# Substitutions at a Nanobody Interface: Lecture Notes

The target is a fungal lipase-type domain-containing protein from *Paenibacillus*.

Target sequence: MTIASNRAIQLAAIVYQAIRQYNNNGKFKLPPGYKLAAVLGSKEVPYLGFILESGKSIVIALRGTAAVSELKRDLQFDQIPFPFVRNAGLTHRGFTELYASALREPIMSYLNKASPKKRLYLAGHSIGGSLVTLCALDLVYHTPFKQPVVYTFGAPKAGNPDFVRQFNRRIKHSTHIANRYDFVPLLPPSFDKTVYRHVRYRYLIRFQNKGLRGSHSIKSYYKELVRRRAGRSRPYYNGSPKGLLSAP

Starting nanobody (VHH), the first baseline, numbered sequentially along the chain: QVQLVESGGGLAQAGGSLRLSCAASGRISIGDLMAWFRQPPGKEREFVAAGLQVGDLTYYADSVKGRFTISRDNAKNTVYLQMNSLKPEDTAVYYCAAKDLRSSSDSRDFDYWGQGTQVTVSS

Predicted structure:
């Protein structure tokens, strides 16, 4: 719990910077010891996130959104066979198509050139959490990185039980953090001919803020994780809890 | 403990309109996800429309897109299905269903069902 919680705080702060990048035309704060290795996104969906590299680690961080309208488009419930791994079940059509069109090639190209001795971290918030979930399974079949560490915050479900079984078999270090009052991890709902399930391992936290934004935002997830670690915190940039959530 | 009661069914001519209502009885609010299903004569029950309270998200079967609209009135604890441009193929018993996603988001099953209301569309 303590090591994972400390890691969760740092990755949540990094994912928050992916939203900063989006909102500030590419500008964000690098964590100490990291350089920007790549910007992720497409012309249609700019600044989805980035790849950061340090001497010992690689971090791929993907943003979500606070905008309900983007959730409406991305939460159509249709499923398709996961196209990148044989017999890996069904995944959300919209998430899979976005991953394929905007993210897959740059990520795979980078990882196949990078040192496989570095520890690979994947982190995502909201739809970005579902996108890193898809990416994790894909990359263990197609890159030298066989043991990625995955963290998600407030992520919707990415696929059906068959996909979940394949993911859980191959990905041993995966932590999916959900606020009990955040509605997004309950989506997409299973109904009619489709079934959605979460991959393991789920970590439930509880905080209640007014409105969907307050219970779902990566900033709120970060603040609650810091509150839970009060007195044992290892702050992200400055060695202080106050420096981690100060978004300019 | 949620009881759902449909109303507004009846006979309509092709091209006409009907509005179905689904009221939750008692003190319990309608669910996070509300849906309409229908059972045509001699066929299995099929999905028609669903409305998710959060974000006002709606979903429609391809056969009814553009013709049917699901909506809700939380003050009246009621869900509606506005059916326009009716076709004889829309003849069915229509059922309202509700699901609380916090307890059953992973299941395809709905927690509560109404008794159904007949819609008959003549040519």
């Amino acid at each position: 719990m303590t090591i994972a919680s400390n890691r969760a705080i740092q990755l949540a702060a990094i994912v928050y910077q992916a939203i900063r990048q989006y909102n500030n035309n590419g500008k964000f704060k690098l964590p100490p010891g990291y350089k920007l290795a790549a910007v992720l996104g497409s012309k249609e969906v700019p600044y989805l996130g980035f790849i950061l590299e340090s001497g010992k680690s690689i971090v791929i961080a993907l943003r979500g959104t606070a905008a309900v309208s983007e959730l409406k488009r991305d939460l159509q419930f249709d499923q398709i066979p996961f196209p990148f791994v044989r017999n890996a079940g069904l995944t959300h059509r919209g998430f899979t198509e976005l991953y394929a069109s905007a993210l897959r090639e740059p990520i795979m190209s980078y990882l196949n050139k990078a040192s496989p001795k570095k520890r690979l971290y994947l982190a995502g918030h909201s739809i970005g959490g579902s996108l890193v979930t898809l990416c994790a399974l894909d990359l263990v079949y197609h890159t030298p990185f066989k043991q990625p560490v995955v963290y998600t915050f407030g992520a919707p479900k990415a696929g059906n039980p068959d996909f979940v079984r394949q993911f859980n078999r191959r990905i041993k270090h995966s932590t999916h953090i959900a606020n009990r009052y955040d509605f997004v991890p309950l989506l997409p709902p299973s109904f009619d001919k489709t079934v959605y399930r979460h991959v393991r391992y789920r970590y439930l936290i509880r905080f209640q803020n007014k409105g969907l934004r307050g219970s779902h935002s990566i900033k709120s997830y970060y603040k609650e994780l810091v509150r839970r670690r009060a007195g044992r915190s290892r702050p992200y940039y400055n060695g202080s809890p106050k420096g981690l959530l100060s978004a300019p | 403990q949620v009881q759902l009661v449909e109303s507004g069914g009846g006979l309509a001519q092709a091209g006409g309109s009907l509005r179905l209502s689904c009221a939750a009885s008692g003190r319990i609010s309608i669910g996070d996800l509300m849906a309409w299903f229908r059972q045509p004569p001699g066929k299995e029950r099929e999905f028609v429309a669903a409305g998710l309270q959060v974000g006002d998200l709606t979903y429609y079967a391809d056969s009814v897109k553009g013709r049917f609209t699901i909506s809700r009135d939380n003050a009246k604890n009621t869900v509606y299905l506005q059916m326009n441009s009716l076709k004889p193929e829309d003849t069915a018993v229509y059922y309202c269903a509700a699901k609380d996603l916090r307890s059953s988001s992973d299941s395809r099953d709905f927690d509560y069902w109404g008794q159904g209301t007949q819609v008959t569309v003549s040519s």

No laboratory measurements lie behind these notes: the structures and the effects on binding are all computational predictions.

## Gly31→Thr

Position 31 lies in CDR1, the first binding loop. In the baseline, Gly31 had no steady contact with the target.

The substitution was predicted to be advantageous, and Thr31 was carried forward into a new baseline. Thr31 itself only grazed the target's Leu186. Elsewhere, binder Leu57 gained contact with Leu187, Tyr59 reached Pro189, and the Ser105 backbone hydrogen-bonded to Ser190. Asp32 lost Phe183, and Arg108 lost Ser190. A plausible reason is that Thr supplied a side chain where Gly has none, although its direct contact was slight.

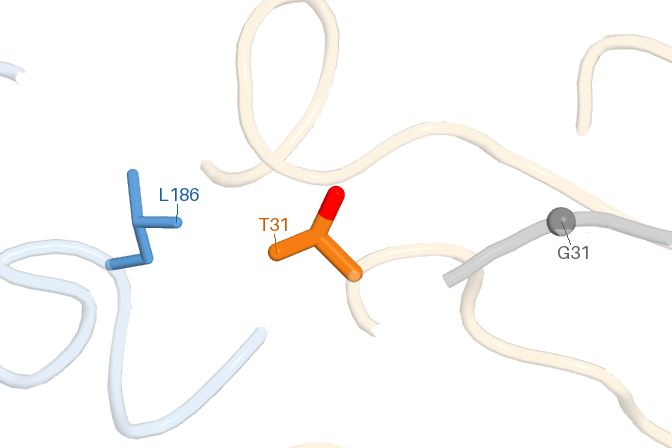
Close-up of Gly31→Thr near target Leu186, with the old side chain in gray, the new one in orange and the target in blue; the old binder is laid onto the new pose. Each close-up shows one of several predicted models, with close polar atoms joined by dashes; a bond that most other predictions lack is treated as absent in the text.

## Leu101→Thr

Leu101 sits in CDR3, where it contacted the target's Leu186 and Pro189. Thr is shorter and more polar.

This variant was predicted to be strongly damaging, so the baseline kept Leu101. Thr101 still met Leu186 but no longer Pro189, and the whole binder settled in a different pose. One inference is that Thr offered too little apolar surface to hold this particular baseline in place.

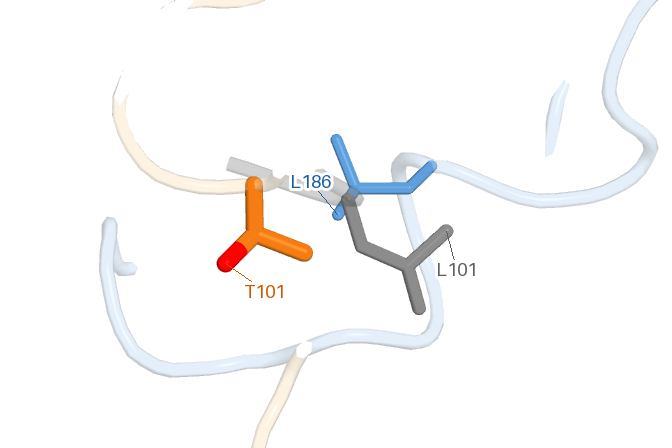
Close-up of Leu101→Thr with target Leu186, the old binder laid onto the new pose.

## Leu57→Met

Leu57, in CDR2, rested against the target's Leu187. Met is also apolar, but longer and more flexible.

The substitution was predicted to be tolerated, with no clear change either way, and the baseline stayed as it was. Met57 kept Leu187 and added contact with Phe77. The likely reason for the small effect is that one apolar side chain replaced another of similar size.

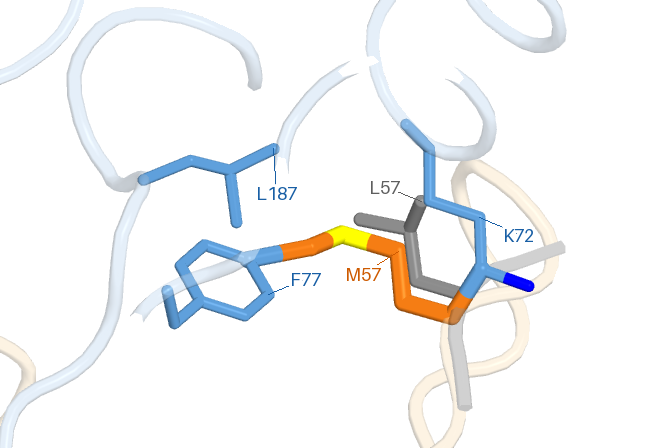
Close-up of Leu57→Met with target residues Lys72, Phe77 and Leu187.

## Tyr59→His

Tyr59, also in CDR2, touched the target's Gln76, Phe77, Pro189 and Phe191. His is smaller but still aromatic.

This variant too was predicted to be tolerated, and Tyr59 remained in the baseline. His59 kept Phe77 and Phe191 but gave up Gln76 and Pro189. Binder Leu57 gained Phe77, while the hydrogen bond from the Ser105 backbone to Ser190 disappeared. Retaining an aromatic ring beside two target phenylalanines probably helped to limit the effect.

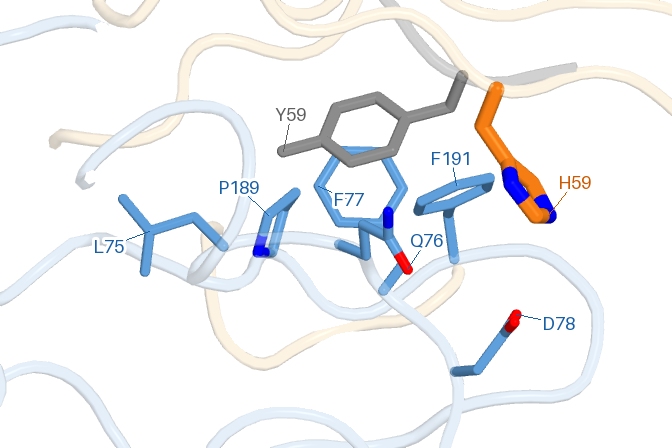
Close-up of Tyr59→His with target residues Leu75, Gln76, Phe77, Asp78, Pro189 and Phe191.

## Ser29→Asp + Ile30→Ser + Thr31→Gly + Asp56→Gly

Three of these substitutions fell in CDR1 and one in CDR2. Ile30 contacted the target's Leu212, and Thr31 grazed Leu186. Ser29 and Asp56 had no steady contact.

Together they were predicted to be damaging, and none was carried forward. Ser30 lost the contact with Leu212, Asp29 found no partner, Gly31 only brushed Phe183, and Gly56 came lightly against Lys72. The Ser105 backbone also lost its hydrogen bond to Ser190. The combination undid the earlier advantageous change at position 31, which may account for part of the loss, but the four effects cannot be separated.

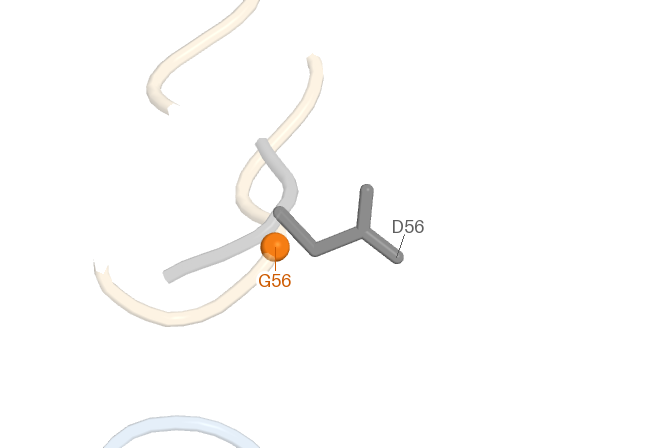
Close-up of Asp56→Gly, where no target residue is close enough to be drawn.

## Gly55→Phe + Leu57→Met + Tyr59→His + Arg108→Val

Here three CDR2 substitutions joined one in CDR3. Gly55 only brushed the target's Phe183, Leu57 touched Leu187, and Tyr59 met Gln76, Phe77, Pro189 and Phe191. Arg108 lay against Phe191, Thr194 and Val195, and its side chain hydrogen-bonded to the backbone of Asp192.

The combination was predicted to be advantageous, and all four substitutions entered the new baseline. Phe55 contacted Phe183 and Leu187. Met57 reached Leu75, Gln76 and Phe77, and His59 kept its two phenylalanines and hydrogen-bonded to Asp78. Val108 lost the hydrogen bond to Asp192 but met Ser190 and Phe191. Since Met57 and His59 had each been merely tolerated alone, Phe55 and Val108 are the likelier sources of the gain, perhaps through added apolar contact. No variant isolated either.

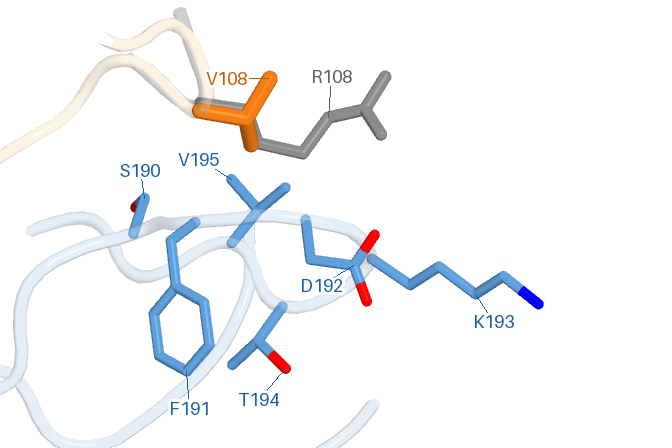
Close-up of Arg108→Val with target residues Ser190, Phe191, Asp192, Lys193, Thr194 and Val195.

## Ser105→Asn

Ser105, in CDR3, was well connected. Its backbone and side chain both hydrogen-bonded to the target's Lys157, its backbone paired with that of Ser190, and it also touched Leu186.

The substitution was predicted to be tolerated, and the baseline kept Ser105. Asn105 held its side-chain hydrogen bond to Lys157, added one to the backbone of Leu186, and stayed in contact with that leucine. The backbone links from position 105 were lost, as was the one from Asp106 to Ser190. Asn is polar and uncharged like Ser, so its new hydrogen bond may have offset these losses.

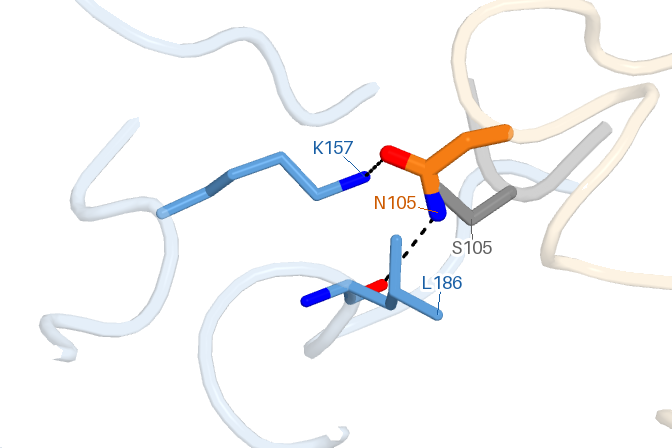
Close-up of Ser105→Asn with target residues Lys157 and Leu186.

## Leu52→Gly + Thr58→Lys

Both positions are in CDR2. Leu52 contacted the target's Phe183, while Thr58 used its backbone to hydrogen-bond to Gln76.

The pair was predicted to be damaging, and the baseline was unchanged. Neither Gly52 nor Lys58 kept a steady contact, although the Arg102 side chain gained a hydrogen bond to the backbone of Arg180. Gly has no side chain to replace the apolar contact of Leu52, which is a reasonable partial explanation. The pair does not show how much Lys58 contributed.

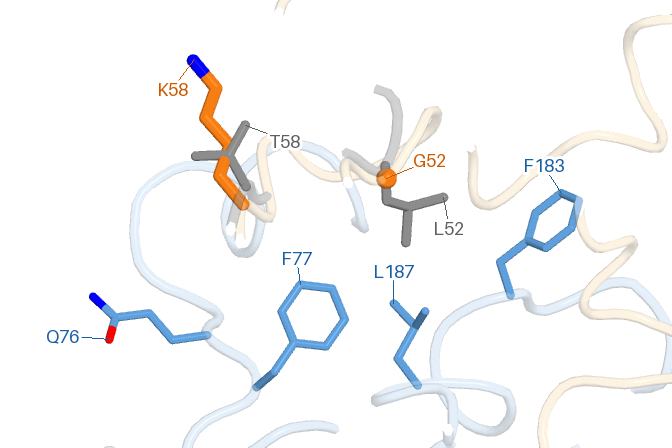
Close-up of Thr58→Lys and Leu52→Gly with target residues Gln76, Phe77, Phe183 and Leu187.

## Leu33→Thr + Phe55→Gly + Arg102→Phe + Ser107→Gly

This variant changed all three binding loops. Leu33 (CDR1) contacted the target's Pro189 and Phe191, and Phe55 (CDR2) met Phe183 and Leu187. In CDR3, Arg102 lay loosely near Arg180, Tyr181, Phe183 and Leu186, and Ser107 skimmed Ser190.

The combination was predicted to be strongly damaging, and nothing was carried forward. Thr33 kept only a light touch on Pro189, and Gly55 only one on Leu75. Phe102 made firmer contact with Phe183 and Leu186, while Gly107 changed little. Binder Leu52, Met57 and Leu101 picked up Pro189, Pro188 and Leu187 respectively, but Thr31 lost Phe183. The likely reason is the loss of apolar surface at positions 33 and 55, though their shares are unknown.

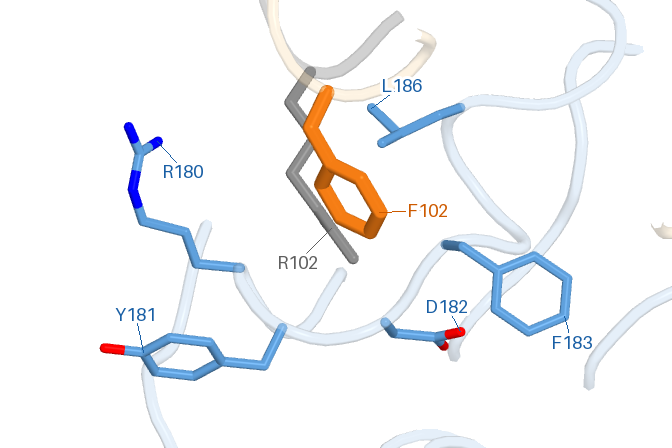
Close-up of Arg102→Phe with target residues Arg180, Tyr181, Asp182, Phe183 and Leu186.

## Leu101→Phe

In the current baseline, Leu101 touched the target's Phe183 and Pro189. Phe is also apolar, but bulkier and aromatic.

The substitution was predicted to be strongly damaging, and Leu101 stayed. Yet Phe101 contacted Leu186, Leu187 and Pro189, losing only Phe183. The contacts do not explain so large a penalty. The ring's extra bulk may have suited the site poorly, but that is a guess.

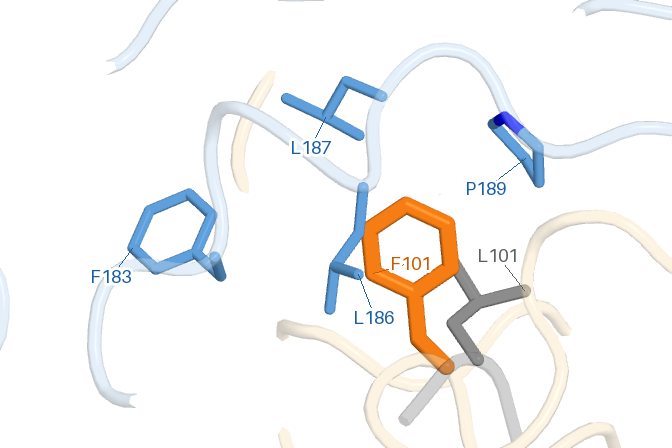
Close-up of Leu101→Phe with target residues Phe183, Leu186, Leu187 and Pro189.

## Leu101→Lys

The same leucine, with the same two contacts, was next replaced by a long, positively charged side chain.

This variant was also predicted to be strongly damaging, and the baseline was retained. Lys101 kept Phe183 but not Pro189, and the pose shifted. Framework residues rearranged: Phe37 met Phe191, Arg45 formed a salt bridge with Asp192, and Phe47 exchanged Asp192 for Phe77. Thr31 lost Phe183, and Leu33 lost Phe191. A charged group among apolar neighbors is a likely cause.

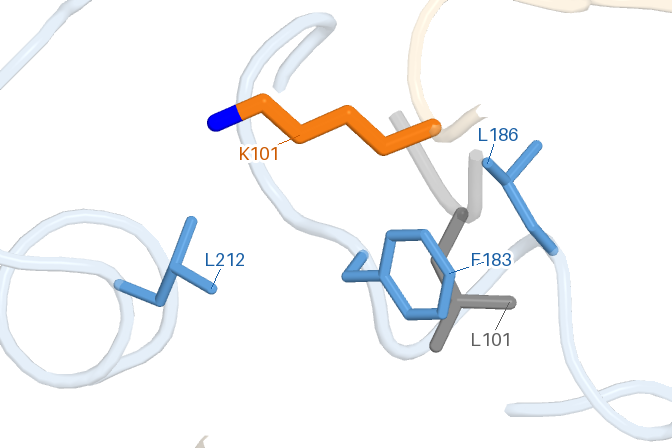
Close-up of Leu101→Lys with target residues Phe183, Leu186 and Leu212, the old binder laid onto the new pose.

## Phe55→Asp + Ser105→Arg

Phe55 contacted the target's Phe183 and Leu187. Ser105 still had its hydrogen bonds to Lys157 and Ser190 and its contact with Leu186.

The pair was predicted to be strongly damaging, and neither substitution was kept. The binder adopted a different pose, with Asp55 against Lys210 and Arg105 only skirting Arg180 and Leu204. Both changes introduced charge, and Arg105 would bring positive charge toward the positive Lys157. That may have disfavored the original pose, but the two effects remain tangled.

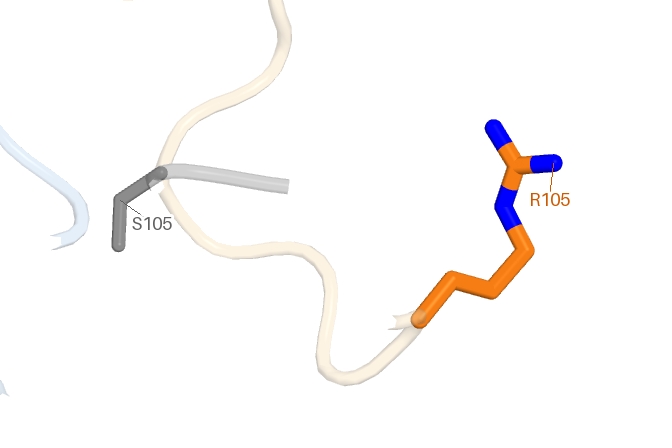
Close-up of Ser105→Arg, the old binder laid onto the new pose, where no target residue is close enough to be drawn.

## Thr58→Ile + Asp106→Glu

Thr58 hydrogen-bonded to the target's Gln76 through its backbone. Asp106, in CDR3, formed a salt bridge with Lys157, touched Arg197, and made backbone hydrogen bonds to Ser190 and Arg197.

Together these substitutions were predicted to be tolerated, and the baseline did not change. Ile58 lost its hydrogen bond and grazed Phe77. Glu106 stayed against Lys157 and Arg197, kept both backbone hydrogen bonds, and gained a side-chain hydrogen bond to the backbone of His198. The Ser105 backbone lost its link to Lys157. Preserving the negative charge at 106 probably helped.

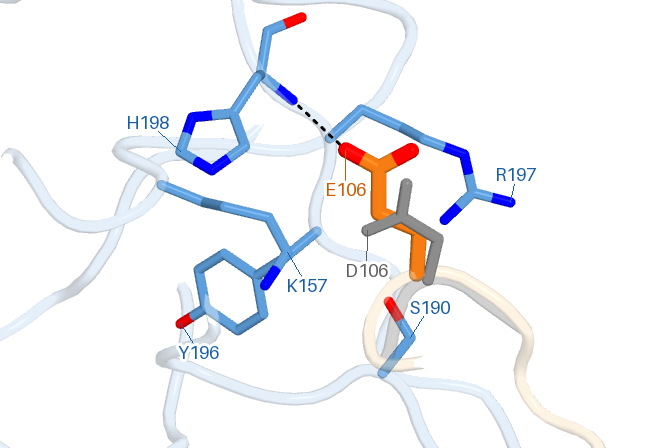
Close-up of Asp106→Glu with target residues Lys157, Ser190, Tyr196, Arg197 and His198.

## Thr58→Lys + Leu101→Thr

Both substitutions had appeared before, but never together. Thr58 again offered its backbone hydrogen bond to Gln76, and Leu101 its contacts with Phe183 and Pro189.

The pair was predicted to be advantageous, and both substitutions were carried forward. Lys58 kept the hydrogen bond, and Thr101 kept both contacts. Binder Leu52 gained Pro189, Phe55 gained Leu71, and the Asp56 backbone hydrogen-bonded to Gln76. These modest gains do not fully explain why Thr101 fared so differently here. The baseline had changed since its first trial, and Lys58 came with it, so the cause cannot be isolated.

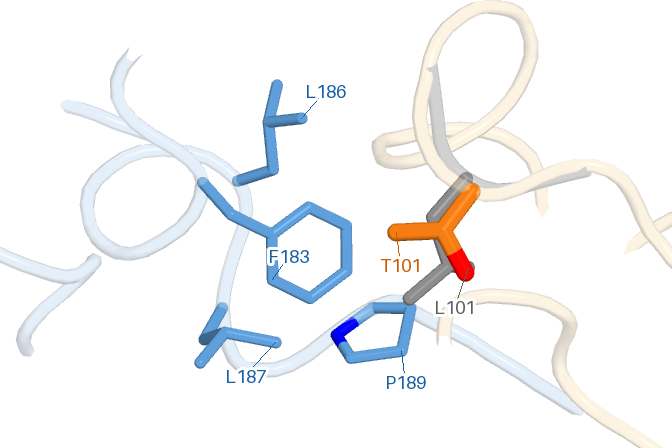
Close-up of Leu101→Thr with target residues Phe183, Leu186, Leu187 and Pro189.

## The final baseline

The last variant was the best overall, and was predicted to be a large improvement on the starting nanobody. It carried Gly31→Thr, Gly55→Phe, Leu57→Met, Thr58→Lys, Tyr59→His, Leu101→Thr and Arg108→Val.

Final sequence: QVQLVESGGGLAQAGGSLRLSCAASGRISITDLMAWFRQPPGKEREFVAAGLQVFDMKHYADSVKGRFTISRDNAKNTVYLQMNSLKPEDTAVYYCAAKDTRSSSDSVDFDYWGQGTQVTVSS

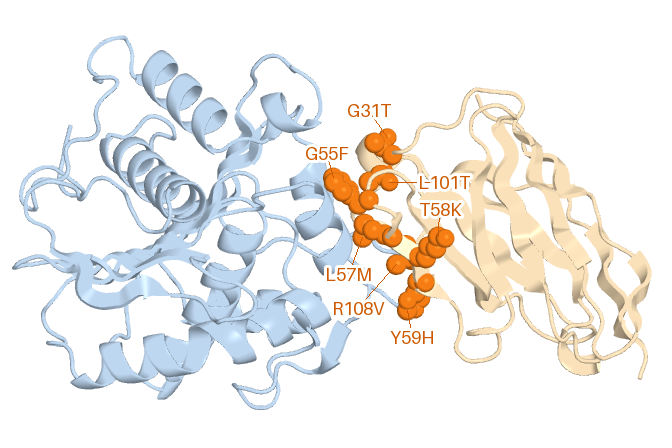
The whole final complex, with the target in pale blue, the binder in pale orange, and the side chains that differ from the start as orange spheres.

## What this target wants from a binder

The predictions favored apolar side chains against the target's Phe183, Leu187, Pro189 and Phe191. Binder positions 33, 52 and 55 supplied them, and variants that removed them fared badly, though always alongside other changes. Phe47, Ala50 and Phe110 also contacted Phe191, but were never varied. Val108 arrived in an advantageous combination, so its own value is unproven.

At position 31, Thr was favored over Gly. Position 57 accepted Leu or Met, and position 59 accepted Tyr or His. Position 58 depended on its partners: Lys appeared in both a damaging pair and an advantageous one.

Near Lys157, the predictions favored a small polar residue at 105, either Ser or Asn, and an acid at 106. Arg105 is best avoided, although it was tested only alongside Asp55.

Position 101 calls for the most care. Phe and Lys were each strongly damaging alone. Thr was too on an early baseline, yet it was part of the final advantageous pair. The practical lesson is to retest a substitution when its surroundings change, and to test combined substitutions singly before crediting any one of them.